# An antibody Fv against a YlxR domain-containing protein

The surface this antibody covers is rich in arginine. It runs across several strands, where methionine, leucine and tyrosine offer nonpolar footholds, and over a cysteine-bearing loop to a helical face that also carries positive charge. It belongs to a YlxR domain-containing protein from Eubacteriales.

The target sequence is: MAEKRVPLRMCCVCRRYFPKNELFRVVKTPDGKIFLDDERGKTNGRGAYICKSEQCVAKCAKYKILNRQLGETDEEVYAELKDKI

The starting Fv is: VH: EVQLVESGGGLVQPGGSLRLSCAASGFTVSEYVIHWVRQAPGKGLEWVASILLEYDDISYADSVKGRFTISADTSKNTAYLQMNSLRAEDTAVYYCARSQLFLDEKEDTYYEVIAYWGQGTLVTVSS VL: DIQMTQSPSSLSASVGDRVTITCRASQSISNFLAWYQQKPGKAPKLLIYSASSLQSGVPSRFSGSRSGTDFTLTISSLQPEDFATYYCQQMLTPPWTFGQGTKVEIK

The two are predicted to dock like this:
Amino acid sequence: MAEKRVPLRMCCVCRRYFPKNELFRVVKTPDGKIFLDDERGKTNGRGAYICKSEQCVAKCAKYKILNRQLGETDEEVYAELKDKI
Amino acid sequence: EVQLVESGGGLVQPGGSLRLSCAASGFTVSEYVIHWVRQAPGKGLEWVASILLEYDDISYADSVKGRFTISADTSKNTAYLQMNSLRAEDTAVYYCARSQLFLDEKEDTYYEVIAYWGQGTLVTVSS
Amino acid sequence: DIQMTQSPSSLSASVGDRVTITCRASQSISNFLAWYQQKPGKAPKLLIYSASSLQSGVPSRFSGSRSGTDFTLTISSLQPEDFATYYCQQMLTPPWTFGQGTKVEIK
């Protein structure tokens, strides 16, 4: 009987792979909205994943990595990531 | 067109030093992971070091830690490998290579793989 | 560290043969495996990434597959330009280890 595994995703900051549930997901929807996804991580759109760690969240904000990955990203998104650590 | 051109290889005595250069064109060197991968004569491929300059991410194989230093200079669009305390077992062709990220839309993630390679520069460490 | 064990170390084949090369990872690496072709005096060339995805410009006679920690590169009908050494590489976690290589020679 095969054991169900949580899918791996690349953290866009450290570029290592983690179970999806150990990452924040920031989503860009088809209409261009960019926001922090909910805990299910299934909002339709392209995702960028960040480790739930102080180091990766800080580095993400420092280098504006979400802007590079998804496009212009409001500072409120980066602030929300910091608040949720 | 993505190109990587290595230079700086040559004959060096054990204990000596050598600096390899990897001139990049068609992309900005700081924005991608740059690797050095070596191949001893008649042997397989061995990863040596990697840098993503933009995020200050550097890593080394255990066999070269403390002796080799990878770096990059964005103004010259060039990566470097400073090799110190060279040993006979460091004799190899040294390739400079660049990663590529491939989007897997189905899995909503990326795969990073070494996709672009230079032609290599030979380093010979011999008395 | 993750070891990658290739088999066979060499093989002889004729043009038109179906060739299979196997790579085994010492632990699970999911699909984070690449295949490279290297001809004498030349740099490696990426063939396959993510275990089974074909790099742009690579002929469709090349394919890759995975069963657990065993990965297979298949050349469905060997061509003269396919005589080379083939390497697998894991890309899950550093150090970015390669297999020892499989030399494909003309019979």

H: and L: mark the binder's heavy and light chains, and residues without a prefix are the target's. Numbering runs sequentially along each chain and follows no antibody scheme. Every structure and every effect on binding here comes from computation, not experiment. At each step, replacements are made in the parent, the best design so far, and judged against it.

## CDR-H3 and the strands

H:D108 forms a salt bridge with R25, hydrogen-bonds to the G47 backbone and to Y49, and rests against the Y49 ring. True or false: with D to W at position H:108, the Fv is predicted to bind less well than its parent?

True, and the parent stays. The tryptophan lies against R46 and makes a backbone hydrogen bond to R9, but the aspartate's contacts are gone, as is the contact of L:W96 with R16. An indole probably cannot stand in for a small carboxylate among hydrogen-bond donors.

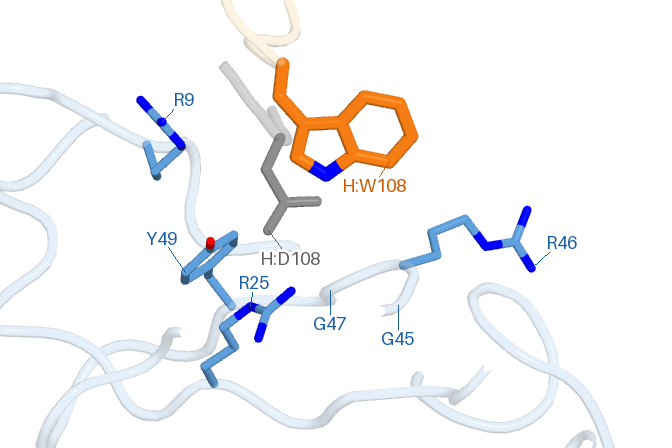
D to W at position H:108 near R25, R46, G47 and Y49, with the old side chain gray, the new one orange and target residues blue. Only one of the repeated predictions is pictured each time, with dashes for its possible hydrogen bonds; the text follows the consensus of the predictions, so the two can differ.

H:L101 touches M10 and R15. H:T109 sits against R9 and hydrogen-bonds to the M10 backbone, while H:E112 pairs with R15 and bonds through its backbone to Y17. Do L to F at position H:101, T to L at H:109 and E to D at H:112 together strengthen predicted binding?

No, it weakens greatly, and the set is dropped. The complex cannot be modelled with confidence, so there are no new contacts to read. Added bulk, a lost hydroxyl or a shorter acid could each be responsible.

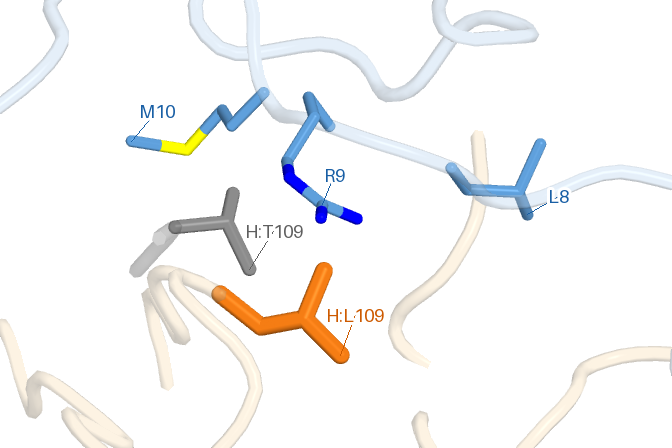
T to L at position H:109, beside L8, R9 and M10.

## Around CDR-H2 and the helical face

H:E54 forms a salt bridge with R68, and H:L103 has no lasting contact with the target. Where would you sort E to D at position H:54 combined with L to Y at H:103: stronger binder, weaker binder or no change?

It is a stronger binder by prediction and becomes the parent. H:D54 keeps the salt bridge and also nestles against R68, while H:Y103 reaches R46. H:Y55 gains contact with R68 and H:Y110 with R46 and Q69, though L:W96 leaves R16. A shorter acid may draw its loop closer, and aromatic rings suit arginine's flat guanidinium, but neither replacement can be credited alone.

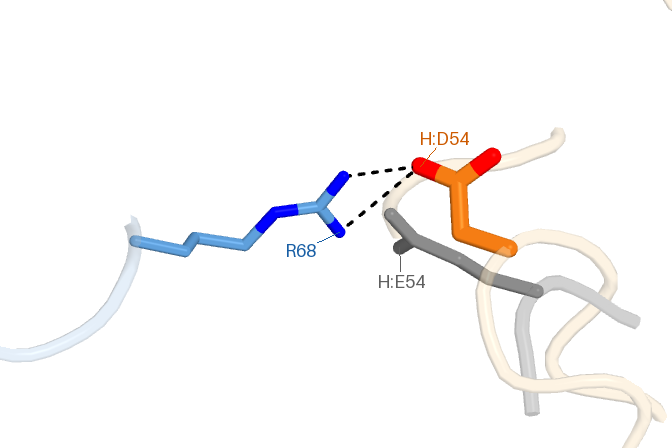
E to D at position H:54, beside R68.

H:E31, in CDR-H1, only grazes R68. How is predicted binding affected by E to S at position H:31?

It isn't, really, so the parent is kept. Serine grazes R68 too, and H:Y110 loses its touch on Q69. A charge this loosely engaged seems to contribute little.

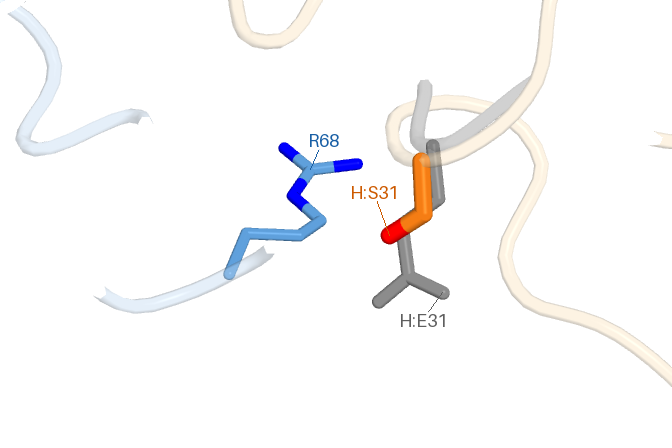
E to S at position H:31, near R68.

In the parent, H:D57 makes salt bridges with R15 and K59. If we put in D to L at position H:57, would predicted binding suffer?

No, it actually improves, and the leucine is carried forward. It settles against C14, while H:Y55 loses Y63 and H:Y110 loses Q69. Exposed salt bridges often gain little over contact with water, so covering the cysteine loop with a fitting nonpolar group may be worth more.

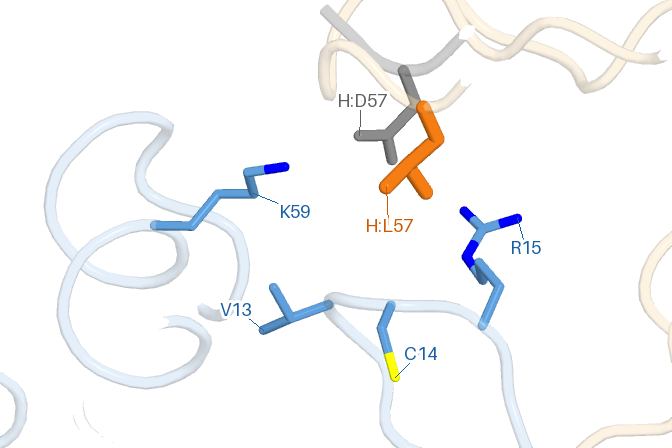
D to L at position H:57, with V13, C14, R15 and K59.

H:L52 leans on R15, H:D54 pairs with R68, and H:L57 covers C14. Now take L to N at position H:52, D to Y at H:54 and L to S at H:57. Is the set expected to enhance affinity, reduce it or leave it alone?

It sharply reduces predicted affinity and is discarded. H:N52 hydrogen-bonds to the C14 backbone, H:Y54 turns to K59 and Y63, and H:S57 finds no stable partner. H:Y55 also leaves R68. The new contacts apparently cannot repay the loss of both leucines and the salt bridge.

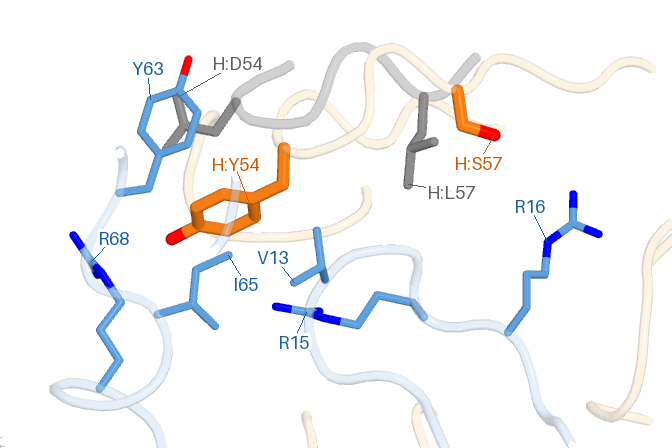
D to Y at position H:54 and L to S at H:57 near V13, R15, Y63 and R68, with the old binder laid onto the new pose.

H:Y55 lies against I65 and R68 and makes a backbone hydrogen bond to K59, while H:L57 remains on C14. True or false: with Y to M at position H:55 and L to M at H:57, modelled binding falls below the parent's?

True, so the parent stands. H:M55 touches V13, K59, Y63 and I65, H:M57 touches C14 and R16, and H:D56 gains a salt bridge with K59. Yet position H:55 loses R68 and its hydrogen bond. Flexible methionines may touch widely while fitting less firmly.

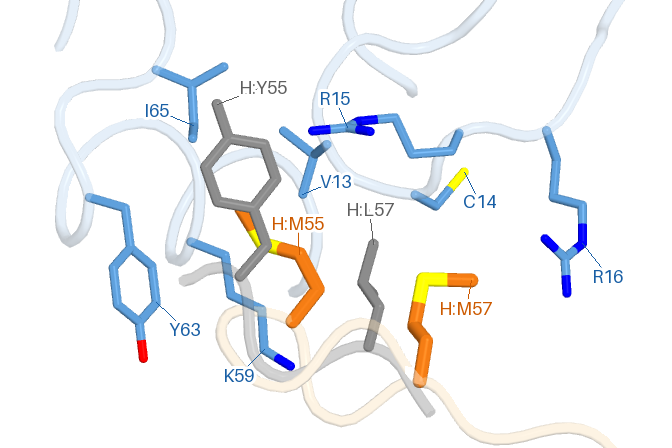
Y to M at position H:55 and L to M at H:57, among V13, C14, R16, K59, Y63 and I65.

## The R25 site and the cysteine loop

H:D108 still engages R25, G47 and Y49. Does D to A at position H:108 bring about stronger predicted binding?

No, it becomes far weaker, and the aspartate stays. The Fv adopts a different pose, in which the alanine merely brushes F18. Since both a large and a small side chain fall short, the likely cause is loss of the carboxylate, which seems to help position the whole binder.

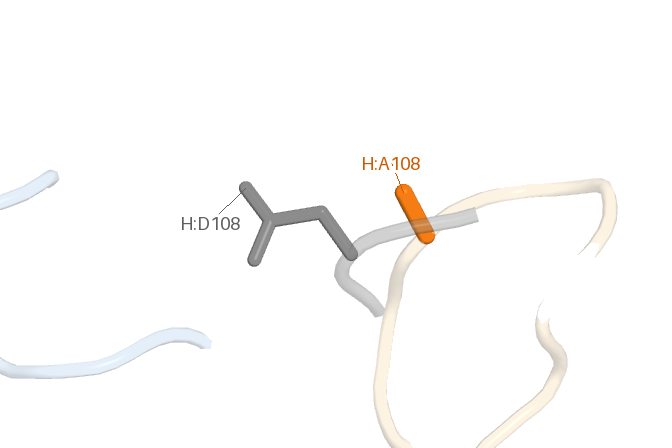
D to A at position H:108, with the old binder laid onto the new pose and no target residue near enough to draw.

The partner of H:L57 is C14. Would you sort L to F at position H:57 as a stronger binder, a weaker one or no change?

It is predicted to be weaker, and leucine remains. The ring touches V13 and K59 as well as C14, so the contacts alone do not explain the drop. Perhaps this spot suits leucine's size and shape better than a broad, rigid ring.

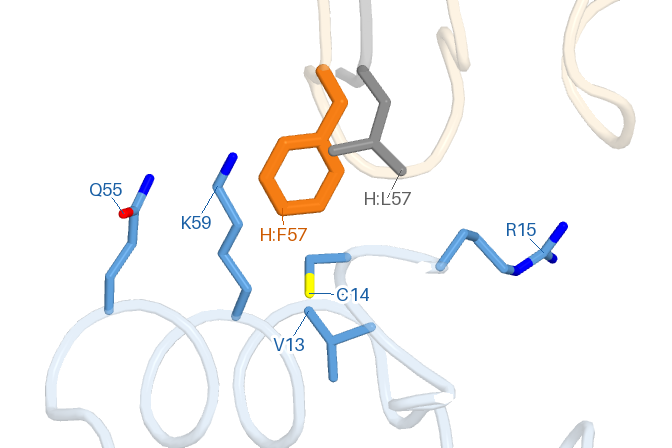
L to F at position H:57, with V13, C14, R15 and K59.

H:D54 holds R68, H:L57 rests on C14, and H:L101 on M10. What happens to predicted binding with D to Y at position H:54, L to I at H:57 and L to G at H:101?

It falls steeply, and none is kept. H:Y54 touches R68 but cannot form a salt bridge, H:I57 only skims the cysteine loop, and H:G101 has no persistent contact. H:E31 picks up a salt bridge with R68, evidently too little to offset the combined losses.

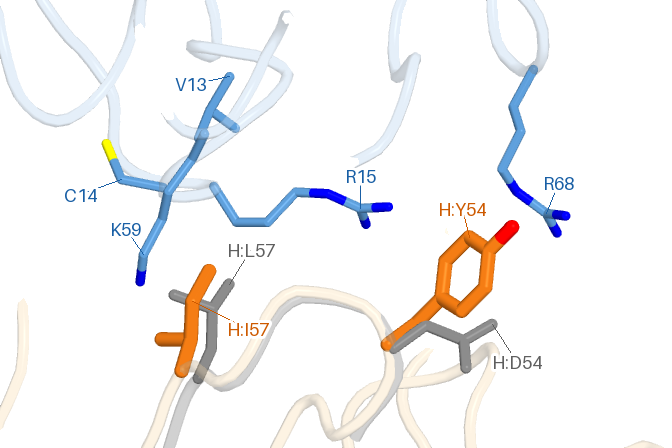
L to I at position H:57 and D to Y at H:54, near V13, C14, K59 and R68.

## Y17 and the neighbouring loops

L:L92 lies against Y17. If we make L to D at position L:92, does modelled binding suffer?

Yes, badly, and the parent is unchanged. The aspartate scarcely reaches Y17, and H:Y110 loses M10 and Y17, although H:E105 gains a salt bridge with R46. Even on a basic target, an aromatic patch probably needs a nonpolar partner.

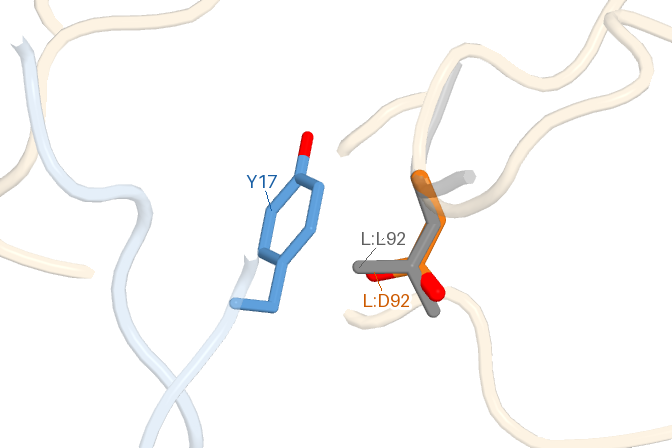
L to D at position L:92 beside Y17, with the old binder laid onto the new pose.

H:Y55 contacts K59, I65 and R68, and L:F32 contacts Y17. How would you categorise Y to D at position H:55 with F to Y at L:32: affinity-enhancing, affinity-reducing or neutral?

The prediction is strongly affinity-reducing, so both are dropped. The Fv docks differently, with H:D55 at R9 and M10 and L:Y32 on R16. Losing the ring that rests on the helical face is a plausible cause, though the replacements are not tested apart.

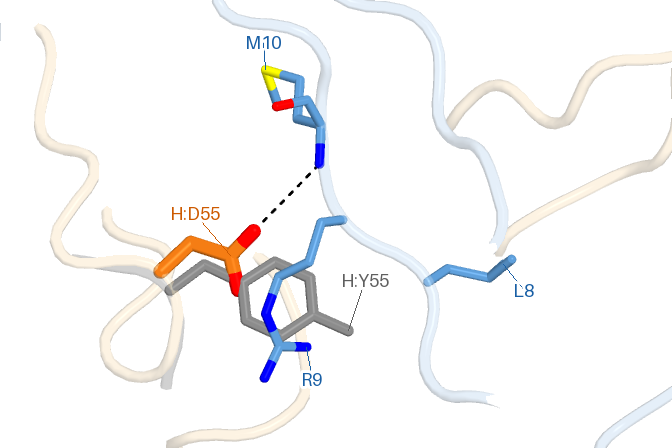
Y to D at position H:55 near L8, R9 and M10, with the old binder laid onto the new pose.

H:E31 grazes R68, H:L52 touches R15, and H:L101 touches M10. True or false: with E to D at position H:31, L to F at H:52 and L to P at H:101, the Fv is expected to bind less well?

True, much less well, and the parent is retained. H:D31 gains a salt bridge and a backbone hydrogen bond with R68, and H:F52 keeps R15. H:P101, however, leaves M10 and hardly meets R15. Proline may also distort CDR-H3, but the blame cannot be assigned to it alone.

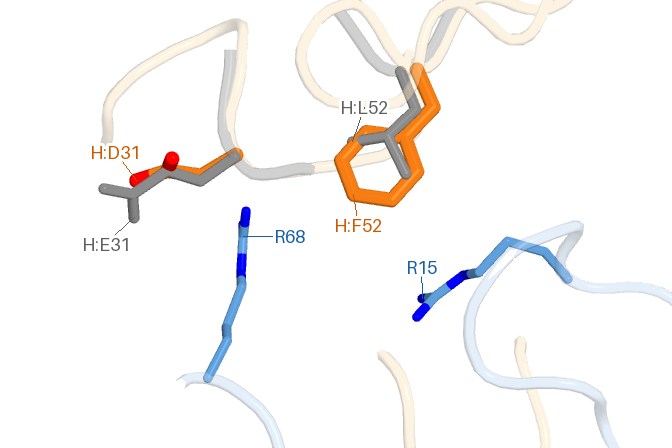
L to F at position H:52 and E to D at H:31, with R15 and R68.

L:M91 just brushes Y17, and L:T93 has no regular partner on the target. Do M to W at position L:91 and T to Q at L:93 yield stronger predicted binding?

No, it roughly matches the parent's, and they are not adopted. The tryptophan still only brushes Y17, and the glutamine stays unengaged. H:E112 loses its salt bridge with R15 at no evident net cost. Both replaced positions appear peripheral.

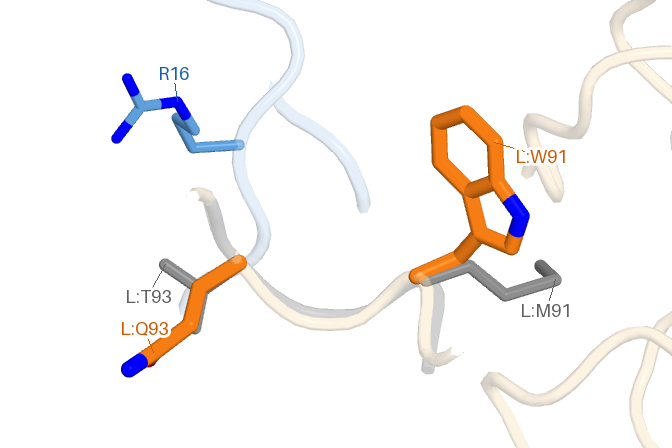
M to W at position L:91 and T to Q at L:93, near R16.

## The flanks and centre of the site

H:D56 is in faint contact with K59 and Y63, as H:Y111 is with Y17, while L:F32 rests on Y17. Into which bin do D to E at position H:56, Y to T at H:111 and F to L at L:32 go together: stronger, weaker or no change?

Stronger, by prediction, and this becomes the parent. H:E56 forms a salt bridge with K62 and both hydrogen-bonds to and lies against Y63. H:T111 makes only slight contact, and L:L32 keeps Y17. H:L101 regains R15, H:D108 adds a backbone hydrogen bond to R9, and H:Y110 trades M10 and Y17 for packing on R46. Glutamate's extra reach is an attractive explanation, but the credit belongs to the set.

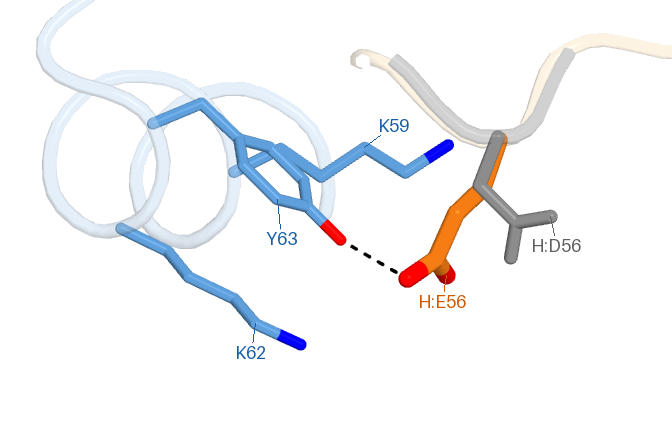
D to E at position H:56, with K59, K62 and Y63.

H:D108 now engages R9, R25, G47 and Y49. H:Y110 lies on R46 and hydrogen-bonds to the Q69 backbone, and L:L32 touches Y17. How is modelled binding affected by D to Y at position H:108, Y to V at H:110 and L to M at L:32?

Very negatively, so the parent holds. L:M32 keeps Y17, but H:Y108 and H:V110 make only glancing contacts, and H:T109 loses its hydrogen bond to M10. This fits the earlier losses at H:108, though removing the H:Y110 ring may contribute.

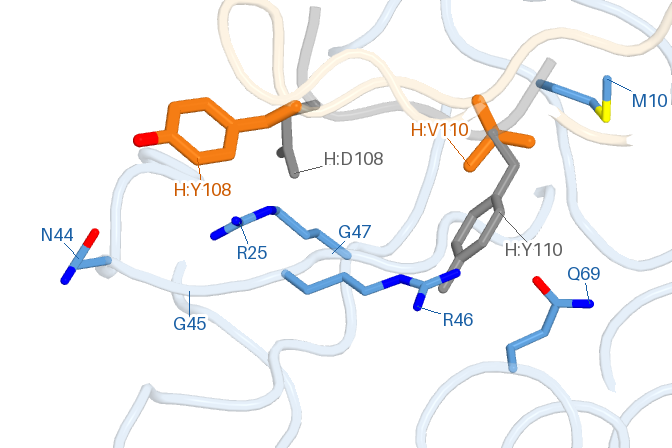
D to Y at position H:108 and Y to V at H:110, near M10, R25, R46, G47 and Q69.

L:S28 makes no sustained contact with the target. With S to W at position L:28, would predicted binding suffer?

No, it holds about steady, and the serine is kept. The tryptophan reaches R5 and L8, while H:L57 loses R15. New contact at the edge may be too exposed to matter, or may be offset by that loss.

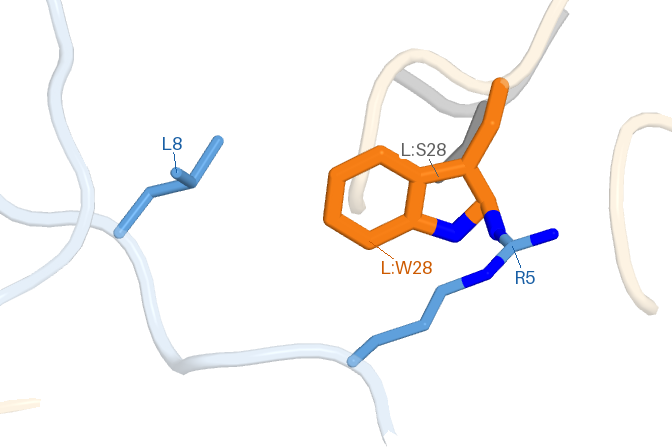
S to W at position L:28, with R5 and L8.

## The whole interface

The best design carries H:D54, H:E56, H:L57, H:Y103, H:T111 and L:L32 in place of the starting residues. It is predicted to bind far better than the start, with a confidently modelled interface.

Its sequence is: VH: EVQLVESGGGLVQPGGSLRLSCAASGFTVSEYVIHWVRQAPGKGLEWVASILLDYELISYADSVKGRFTISADTSKNTAYLQMNSLRAEDTAVYYCARSQLFYDEKEDTYTEVIAYWGQGTLVTVSS VL: DIQMTQSPSSLSASVGDRVTITCRASQSISNLLAWYQQKPGKAPKLLIYSASSLQSGVPSRFSGSRSGTDFTLTISSLQPEDFATYYCQQMLTPPWTFGQGTKVEIK

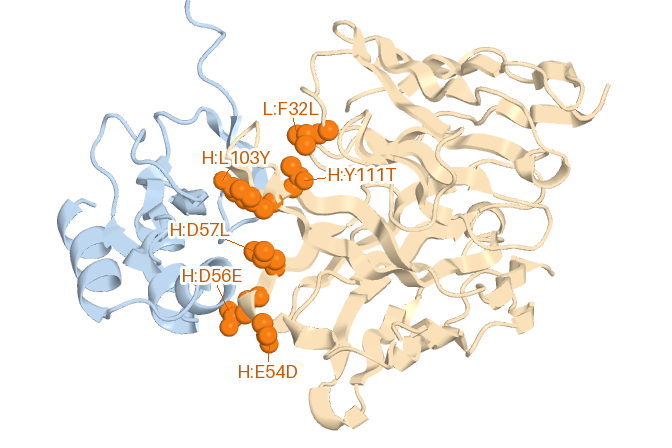
The whole final complex, with the target pale blue, the binder pale orange and side chains that differ from the start as orange spheres.

The predictions favor acids placed where they meet specific partners. The clearest is H:D108, at R25, G47 and Y49, where every design lacking it fares worse. H:D54 at R68 and H:E56 at K62 and Y63 also belong to the favored design, though each arrives with other replacements.

Between the charges, the models prefer well-fitted nonpolar side chains, above all leucine at H:57 on C14 and at L:92 on Y17. With less direct evidence, they support leucine at H:52 and H:101, threonine at H:109 along the R9 and M10 strand, and tyrosines at H:55 on the helical face and at H:103 and H:110 on R46.

They disfavor removing the H:108 carboxylate, putting an acid at H:57 or L:92, and enlarging H:57 to phenylalanine. The replacements tried at the peripheral positions H:31, L:28, L:91 and L:93 show no predicted gain. On this basic surface, the predictions reward matching each side chain to its own patch over simply adding negative charge or bulk.